# An antibody Fv against an Aminivibrio nucleotidyl transferase domain protein

The starting design was an antibody Fv set against a polymerase nucleotidyl transferase domain-containing protein from Aminivibrio. All structures here were computed, and each effect reflects a modelled interface rather than a measurement.

Target: MTAQRPVEDKKTIFATLETVRNDLSTLGVVSIGLFGSFARGEQNDESDVDLLVEFEEEKRTFDNFMDLAFLLESLFGRKVEIITPEAMSPYILPTVLKEVELFHVAA

Starting design: VH: QVQLQQPGAELVKPGASVKLSCKASGYGADIYRMHWVKQRPGRGLEWIGRINSDIDLIAYNEKFKSKATLTVDKPSSTAYMALSSLTSADSAVYYCARFDYYYDESKDYWGQGTTLTVSS VL: QAVVTQESALTTSPGETVTLTCRSSTGFDSIYYFINWVQEKPDHLFTGLIGGNNNRAPGVPARFSGSLIGDKAALTITGGQTEDEAIYFCALGTYRYRVFGGGTKLTVL

In silico complex, binder last:
Amino acid sequence: MTAQRPVEDKKTIFATLETVRNDLSTLGVVSIGLFGSFARGEQNDESDVDLLVEFEEEKRTFDNFMDLAFLLESLFGRKVEIITPEAMSPYILPTVLKEVELFHVAA
Amino acid sequence: QVQLQQPGAELVKPGASVKLSCKASGYGADIYRMHWVKQRPGRGLEWIGRINSDIDLIAYNEKFKSKATLTVDKPSSTAYMALSSLTSADSAVYYCARFDYYYDESKDYWGQGTTLTVSS
Amino acid sequence: QAVVTQESALTTSPGETVTLTCRSSTGFDSIYYFINWVQEKPDHLFTGLIGGNNNRAPGVPARFSGSLIGDKAALTITGGQTEDEAIYFCALGTYRYRVFGGGTKLTVL
Repeated sequence: MTAQRPVEDKKTIFATLETVRNDLSTLGVVSIGLFGSFARGEQNDESDVDLLVEFEEEKRTFDNFMDLAFLLESLFGRKVEIITPEAMSPYILPTVLKEVELFHVAA
Repeated sequence: QVQLQQPGAELVKPGASVKLSCKASGYGADIYRMHWVKQRPGRGLEWIGRINSDIDLIAYNEKFKSKATLTVDKPSSTAYMALSSLTSADSAVYYCARFDYYYDESKDYWGQGTTLTVSS
Repeated sequence: QAVVTQESALTTSPGETVTLTCRSSTGFDSIYYFINWVQEKPDHLFTGLIGGNNNRAPGVPARFSGSLIGDKAALTITGGQTEDEAIYFCALGTYRYRVFGGGTKLTVL
């Protein structure tokens, strides 16, 4: 996949994730949750892609976070903001979970 | 325990290129991922970049994009960093390292460093 | 890019508690910033101490602890030992890059 145009909507984001399932599995990604402006359909040309990512416990490492971010930024043509549920504020997480749309790597 | 083995010293002339090696060994050693760090006296540590050859991903500090090239040879369990167009500013100790940490676990492995001297 | 600042030198005595600090020019309020602490002993011996802001690496003595409060990261050594004399680097990590501080030389007299 060599597209360099920024992704425009969530359908494109999920289609792109489908093309890299093997790389995601190699990095230990269990699921990727889209939230924020892209999930709400409120994105614009400057919007970041906000992702809630669950890793296999043994692969929850800084190196895997860095590799995932570089991989997805290259594919999406946009800045990607990655966080895990464990790292998210307990005051913010319930709001995020109400809007999140999940991509399951094994599904 | 992972162990990272580097040559102790390299002496090269200005304008040349050099290829620094880092051999991984020990239980659980896997070489597809490696970081490289530069240390000059009085200047602290500078992150050069990292490679993950399982997914063909290489990330460089912008400062080093035109200076360094990272590769991995999986059969020999050896990571390499090539430095081009050497100058006296490239004289430093160069480390390979693994940084396997996040909020509930931290595992660092550092090589002993290669002292590179660029001498006219 | 961020600039990471540390004390250049600190002195302590065996049994005392000492705190090394680390500041970033861009702050630490972002959830994407991670602070790591690395110890350098003579002959370029590097040991990772703290990852992910406050997670002690396996085998690291319990007297070492990390914290992040506001815009300041800290490495605290509770009841310092003579073998703790070393240079301590903090590293700011994001998903895109890593920046090291200049290092703090800790002398234990």

With each chain numbered sequentially, the Fv sat across the target helix running from F62 to E73. Heavy-chain R33 hydrogen-bonded to target N64 and, like heavy-chain R50, formed a salt bridge with D67. CDR-H2 covered target F70 and a second helix at D23, T26 and L27, while CDR-H3 lay along R60 to F62. Light-chain Y32 bound the backbone of the target strand at E81 and I82, Y95 rested on target F65 and A69, and R96 paired with target E73.

## Mutant 1

Heavy-chain R33→T + Y101→V + light-chain R96→W was predicted to diminish binding. No reliable pose emerged. The arginines had formed salt bridges with target D67 and E73, which neutral replacements cannot do, and Y101 had lain against target F62. Any of these losses could have mattered.

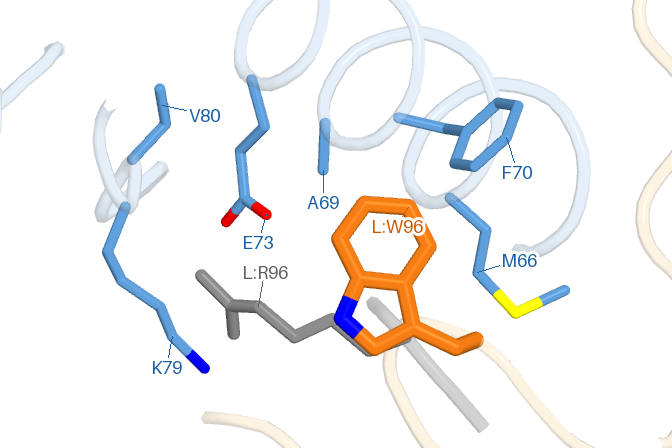
Light-chain R96→W near target F70, E73 and K79, with the old side chain gray, the new one orange and target residues blue. In every panel, a dashed line is a polar contact in that particular model; the discussion ignores those that don't recur across predictions.

## Mutant 2

Light-chain Y95→R + Y97→F left predicted binding about the same. In CDR-L3, R95 kept target A69 and traded F65 for a salt bridge with E81 and a hydrogen bond to the V80 backbone. Light-chain Y32 lost its bond to the E81 backbone, so gains and losses may have cancelled. Either ring at 97 only grazed target M66.

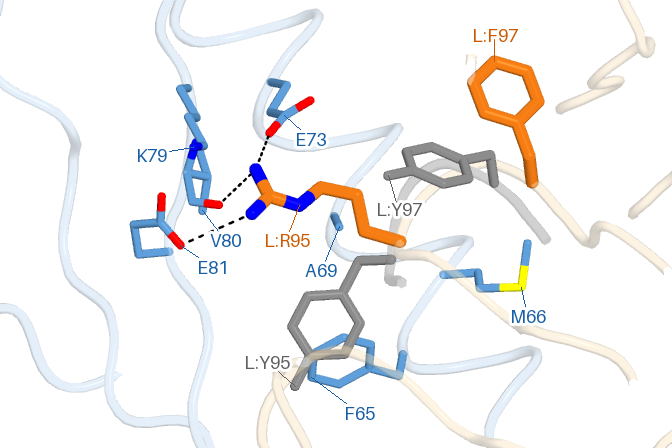
Light-chain Y95→R + Y97→F with target F65, M66, A69, V80 and E81.

## Mutant 3

Heavy-chain R33→K + F99→S + light-chain R96→S diminished predicted binding. The complex could not be placed with confidence. Lysine keeps the charge but lacks the broad guanidinium group that had reached target N64 and D67, and serine at 96 cannot form a salt bridge with E73. F99 had only brushed target D63, making the arginines the likelier causes.

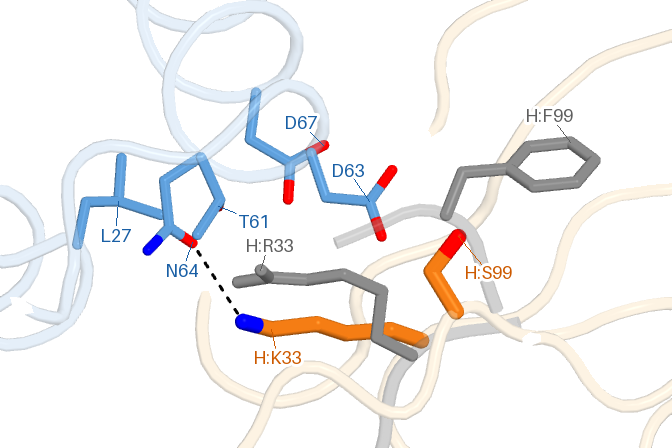
Heavy-chain R33→K + F99→S near target D63, N64 and D67.

## Mutant 4

Heavy-chain Y102→G + light-chain R98→M was predicted to boost binding, and this became the best design so far. The contacts did not explain the gain. Y102 had leaned on target R60 and T61, whereas glycine hardly met T61. M98 lost the arginine's faint touch on target F62, and light-chain Y32 let go of E81. Glycine may have allowed CDR-H3 to settle more easily.

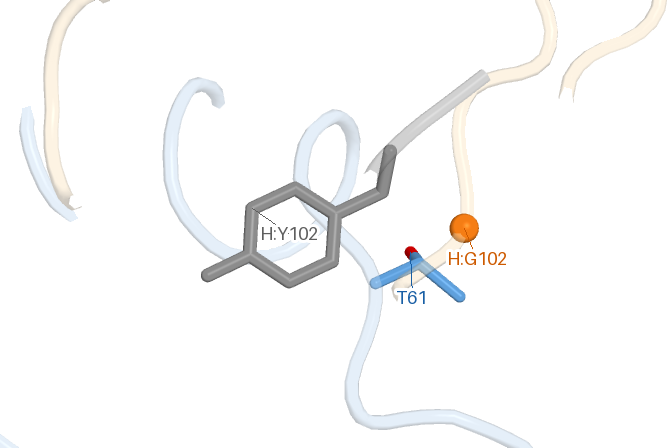
Heavy-chain Y102→G beside target T61, with the old binder laid onto the new pose.

## Mutant 5

Predicted binding was essentially unchanged by heavy-chain L57→I + Y101→R + light-chain Y32→F, which was not kept. I57 retained target F70 but lost D67, R101 gave up F62, and F32 left F65. As the pose shifted, heavy-chain I55 came away from target D23 and L27. New contacts from light-chain F34 and G52 to target R60 perhaps compensated.

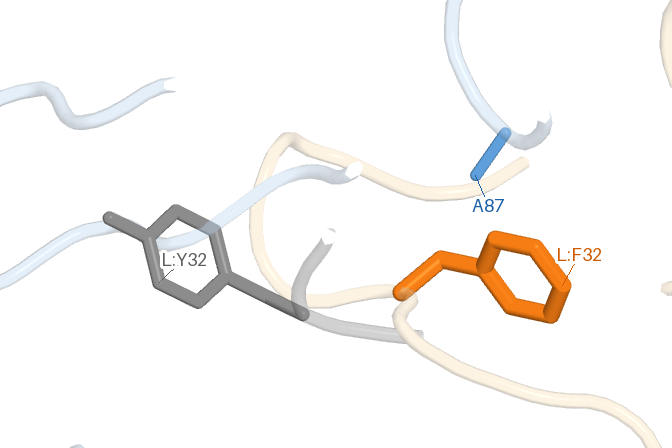
Light-chain Y32→F and target A87, with the old binder laid onto the new pose.

## Mutant 6

Heavy-chain R33→V + R50→G + I55→H was predicted to diminish binding sharply. No dependable pose remained. Both salt bridges to target D67 were removed, and a polar ring replaced the isoleucine nestled against target D23, T26 and L27. Leaving the aspartate without a positive partner was a plausible cause, though not an isolated one.

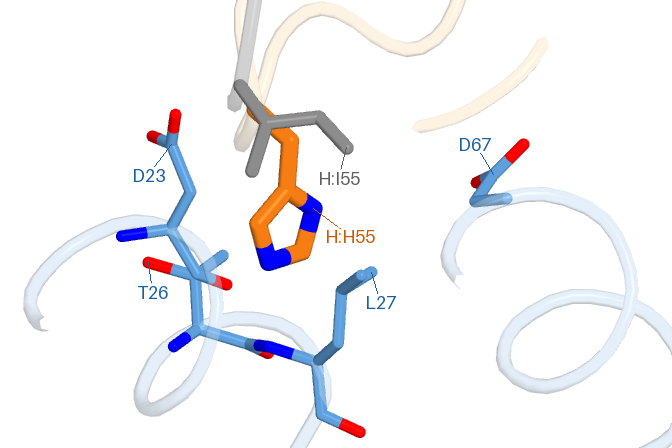
Heavy-chain I55→H near target D23, T26, L27 and D67, with the variant laid onto the earlier design's pose.

## Mutant 7

On its own, light-chain Y95→H was predicted to boost binding greatly, and it was carried forward. The tyrosine had by now been resting only on target A69. Histidine fitted against M66, A69, F70 and E73 and hydrogen-bonded to E73. The pose shifted, bringing light-chain Y32 onto target M66 and A69 and into a hydrogen bond with the V80 backbone. A smaller ring with its own donor apparently let both residues sit closer to the helix.

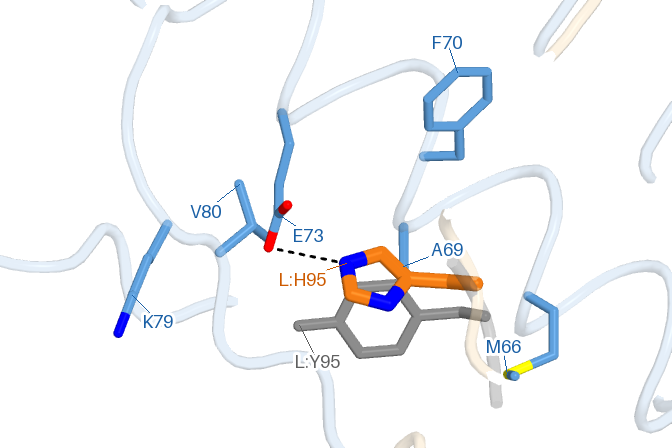
Light-chain Y95→H among target M66, A69, F70 and E73.

## Mutant 8

With heavy-chain Y103→W + light-chain Y32→V, predicted binding diminished. Tryptophan reached target R60 and T61, where Y103 had made no lasting contact. Valine, however, lost everything Y32 had provided: a ring against target F65, M66 and A69, and hydrogen bonds to the V80 and I82 backbone. Light-chain R96 also left target F70. Losing the link between helix and strand probably outweighed the gain.

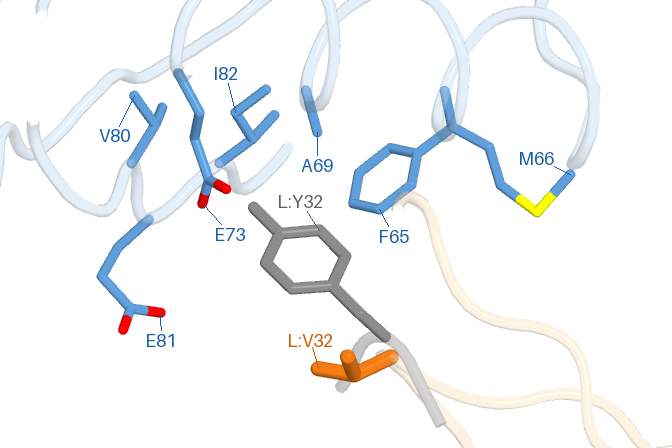
Light-chain Y32→V with target F65, M66, A69, V80 and I82.

## Mutant 9

A large drop in predicted binding followed heavy-chain R50→E + D100→S + Y103→F. R50 had been only skimming target D67 and F70, but glutamate put a negative charge beside D67. That repulsion was the likeliest cause, even though S100 removed a similar one with target D63. Neither ring at 103 held a steady contact.

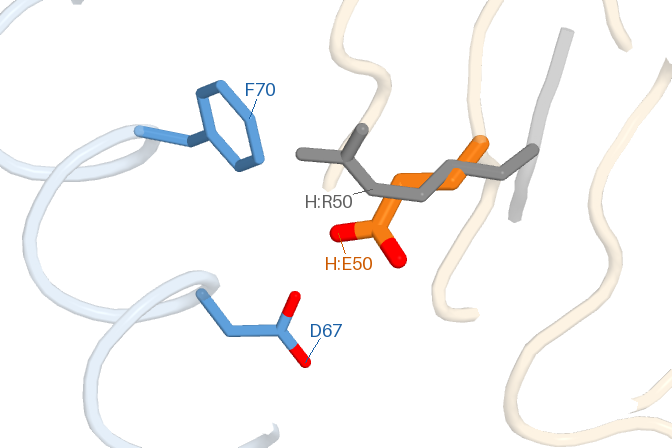
Heavy-chain R50→E near target D67 and F70.

## Mutant 10

Heavy-chain Y103→F alone made no appreciable difference to predicted binding and was set aside. Phenylalanine met target F62, which the tyrosine had not held, to no evident benefit. This pointed to the other changes as the trouble in mutant 9.

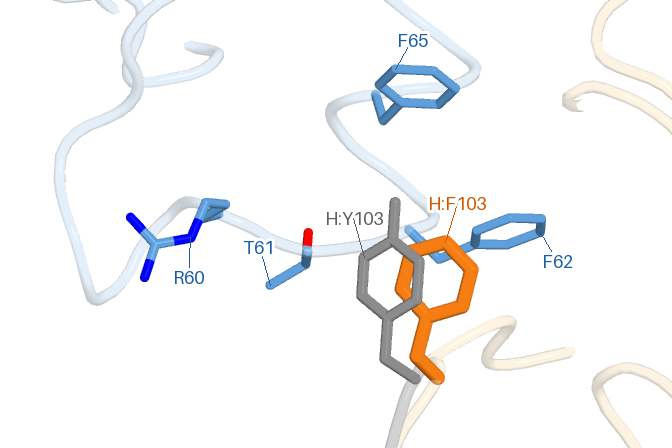
Heavy-chain Y103→F with target R60, T61, F62 and F65.

## Mutant 11

Heavy-chain R33→L + light-chain I31→L + Y32→K was predicted to diminish binding severely. L33 still touched target D63 but could not bond to N64 or D67. K32 swapped the tyrosine's helix and backbone contacts for a salt bridge with target E81, and L31 reached I83 and M88. In the shifted pose, light-chain H95 lost target M66 and F70. The new contacts seemed a poor exchange for the central ones.

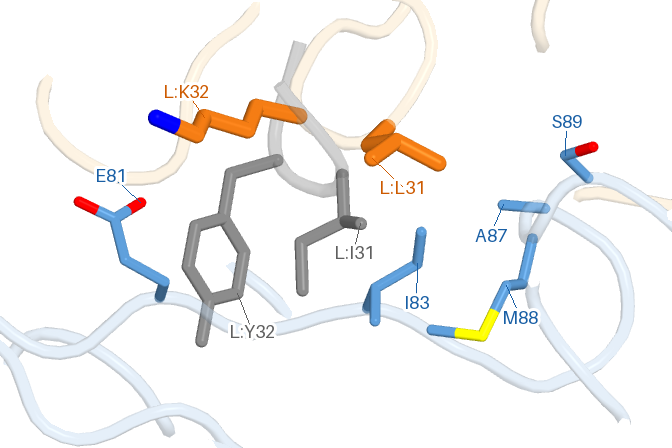
Light-chain Y32→K + I31→L near target E81, I83 and M88, with the old binder laid onto the new pose.

## Mutant 12

Predicted binding fell steeply with heavy-chain L57→I + I58→Y + Y101→L. L57 had spanned target D67, F70 and L71, but isoleucine held only F70, which position 58 still merely grazed. L101 lost target F62, and the pose moved, pulling heavy-chain I55 off target D23, T26 and L27. Mutant 5 had included L57→I without a net cost, so that change alone could not safely be blamed.

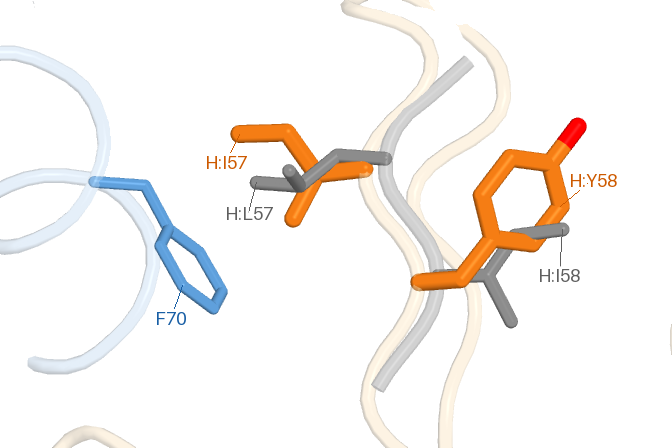
Heavy-chain L57→I + I58→Y near target F70, with the old binder laid onto the new pose.

## Mutant 13

The single change light-chain H95→F was predicted to diminish binding greatly. Phenylalanine kept only target A69, losing M66, F70 and the hydrogen bond to E73, and light-chain Y32 withdrew from M66 and A69. This largely reversed mutant 7, suggesting that histidine's compact shape and polar nitrogen counted for more than aromaticity.

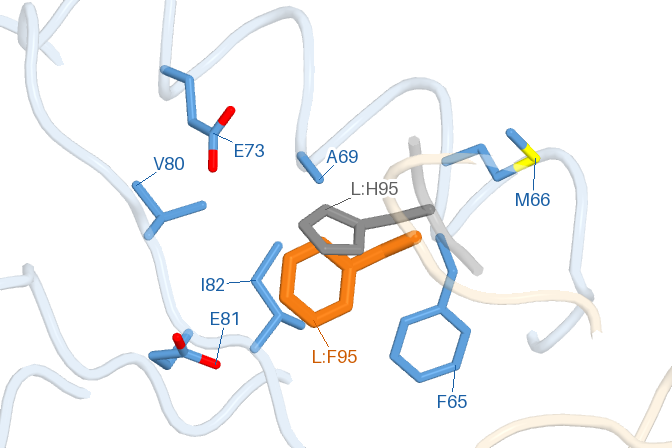
Light-chain H95→F near target M66, A69 and E73, with the old binder laid onto the new pose.

## Mutant 14

Heavy-chain Y101→N + Y103→F + light-chain F34→V boosted predicted binding and became the best design so far. N101 stayed against target F62 and added hydrogen bonds from its backbone to the F62 backbone and to D63. F103 now lay along target R60, T61 and F62, while V34 preserved the contacts with F62 and M66. Since Y103→F alone had been neutral, the smaller residues may have made room for CDR-H3 to close in.

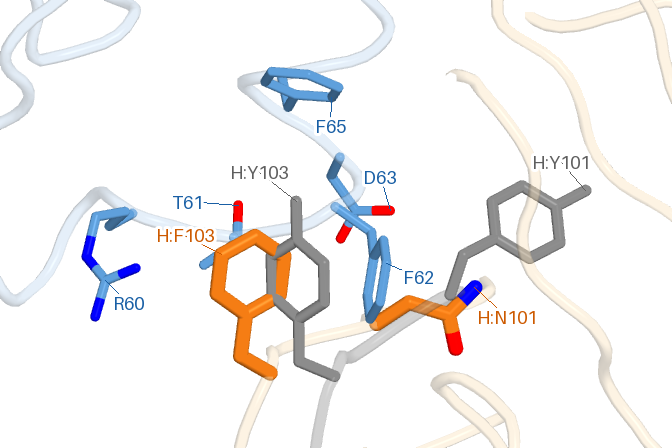
Heavy-chain Y101→N + Y103→F with target R60, T61, F62 and D63.

## Mutant 15

Light-chain I31→A left predicted binding much as it was and was not retained. The isoleucine had only brushed target F65, E81 and I82, and alanine still grazed F65. This CDR-L1 side chain apparently contributed little.

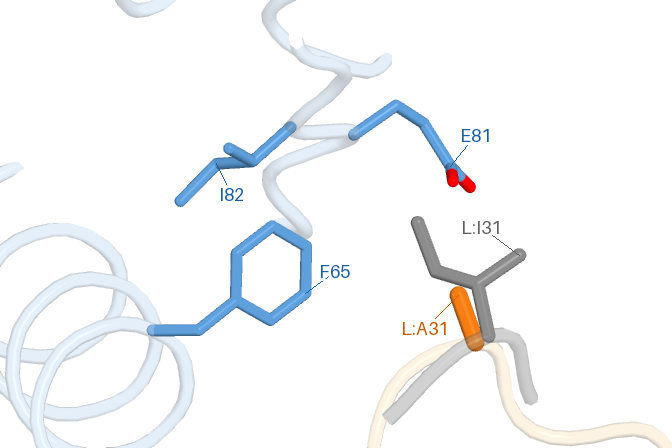
Light-chain I31→A near target F65, E81 and I82.

## Mutant 16

Heavy-chain R33→G was predicted to diminish binding drastically. Glycine kept none of the arginine's contacts with target D63, N64 and D67. The pose shifted, and heavy-chain N101 and F103 lost part of their hold on the stretch from T61 to D63. Heavy-chain H35 and R50 moved onto D63 without making up the loss. R33 therefore appeared to fix the position of the surrounding loops too.

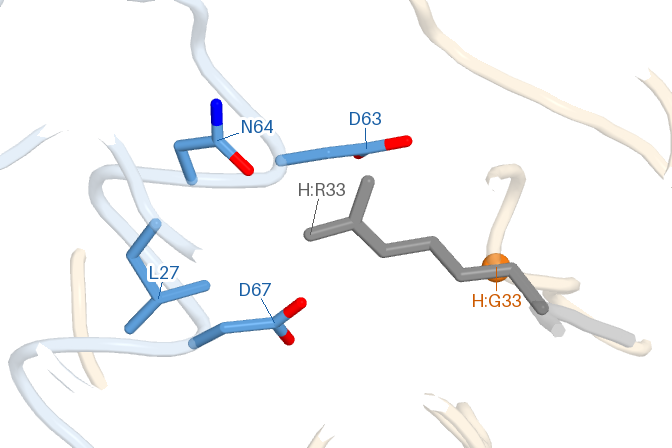
Heavy-chain R33→G with target D63, N64 and D67.

## The overall best design

Mutant 14 was the best overall, with a confidently modelled interface and far stronger predicted binding than the start. It carried heavy-chain Y101→N + Y102→G + Y103→F and light-chain F34→V + Y95→H + R98→M.

Final design: VH: QVQLQQPGAELVKPGASVKLSCKASGYGADIYRMHWVKQRPGRGLEWIGRINSDIDLIAYNEKFKSKATLTVDKPSSTAYMALSSLTSADSAVYYCARFDNGFDESKDYWGQGTTLTVSS VL: QAVVTQESALTTSPGETVTLTCRSSTGFDSIYYVINWVQEKPDHLFTGLIGGNNNRAPGVPARFSGSLIGDKAALTITGGQTEDEAIYFCALGTHRYMVFGGGTKLTVL

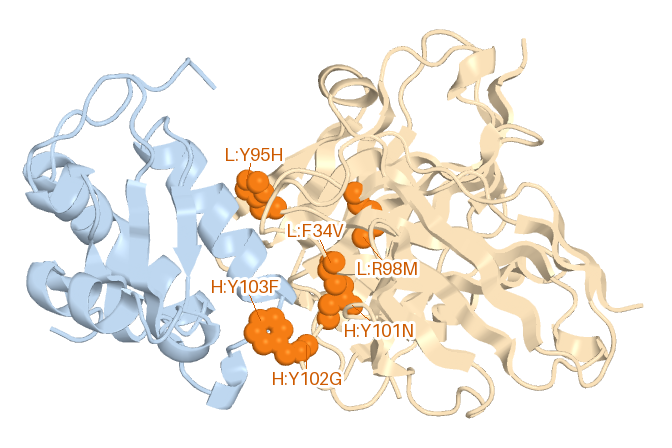
The whole final complex, with the target pale blue, the binder pale orange and side chains that differ from the start as orange spheres.

## What this target wants

The predictions favored a binder holding both ends of the target's F62 to E73 helix. At one end, arginine at heavy-chain 33 engaged D63, N64 and D67, and every mutant that replaced it fared worse. At the other, histidine at light-chain 95 fitted over M66, A69 and F70 and bonded to E73, outperforming tyrosine and phenylalanine. Light-chain R96 added a salt bridge to E73, and light-chain Y32 linked the helix to the V80 and I82 backbone, though neither was changed alone.

Around these, the models favored aliphatic heavy-chain I55 and L57 against target L27, F70 and L71. Near target R60 to D63, they preferred a less bulky combination of heavy-chain N101, G102 and F103 with light-chain V34, while light-chain 31 tolerated trimming. They argued against removing heavy-chain R33, putting a larger ring at light-chain 95 and, less certainly, placing an acid beside target D67 or giving up the ring at light-chain 32.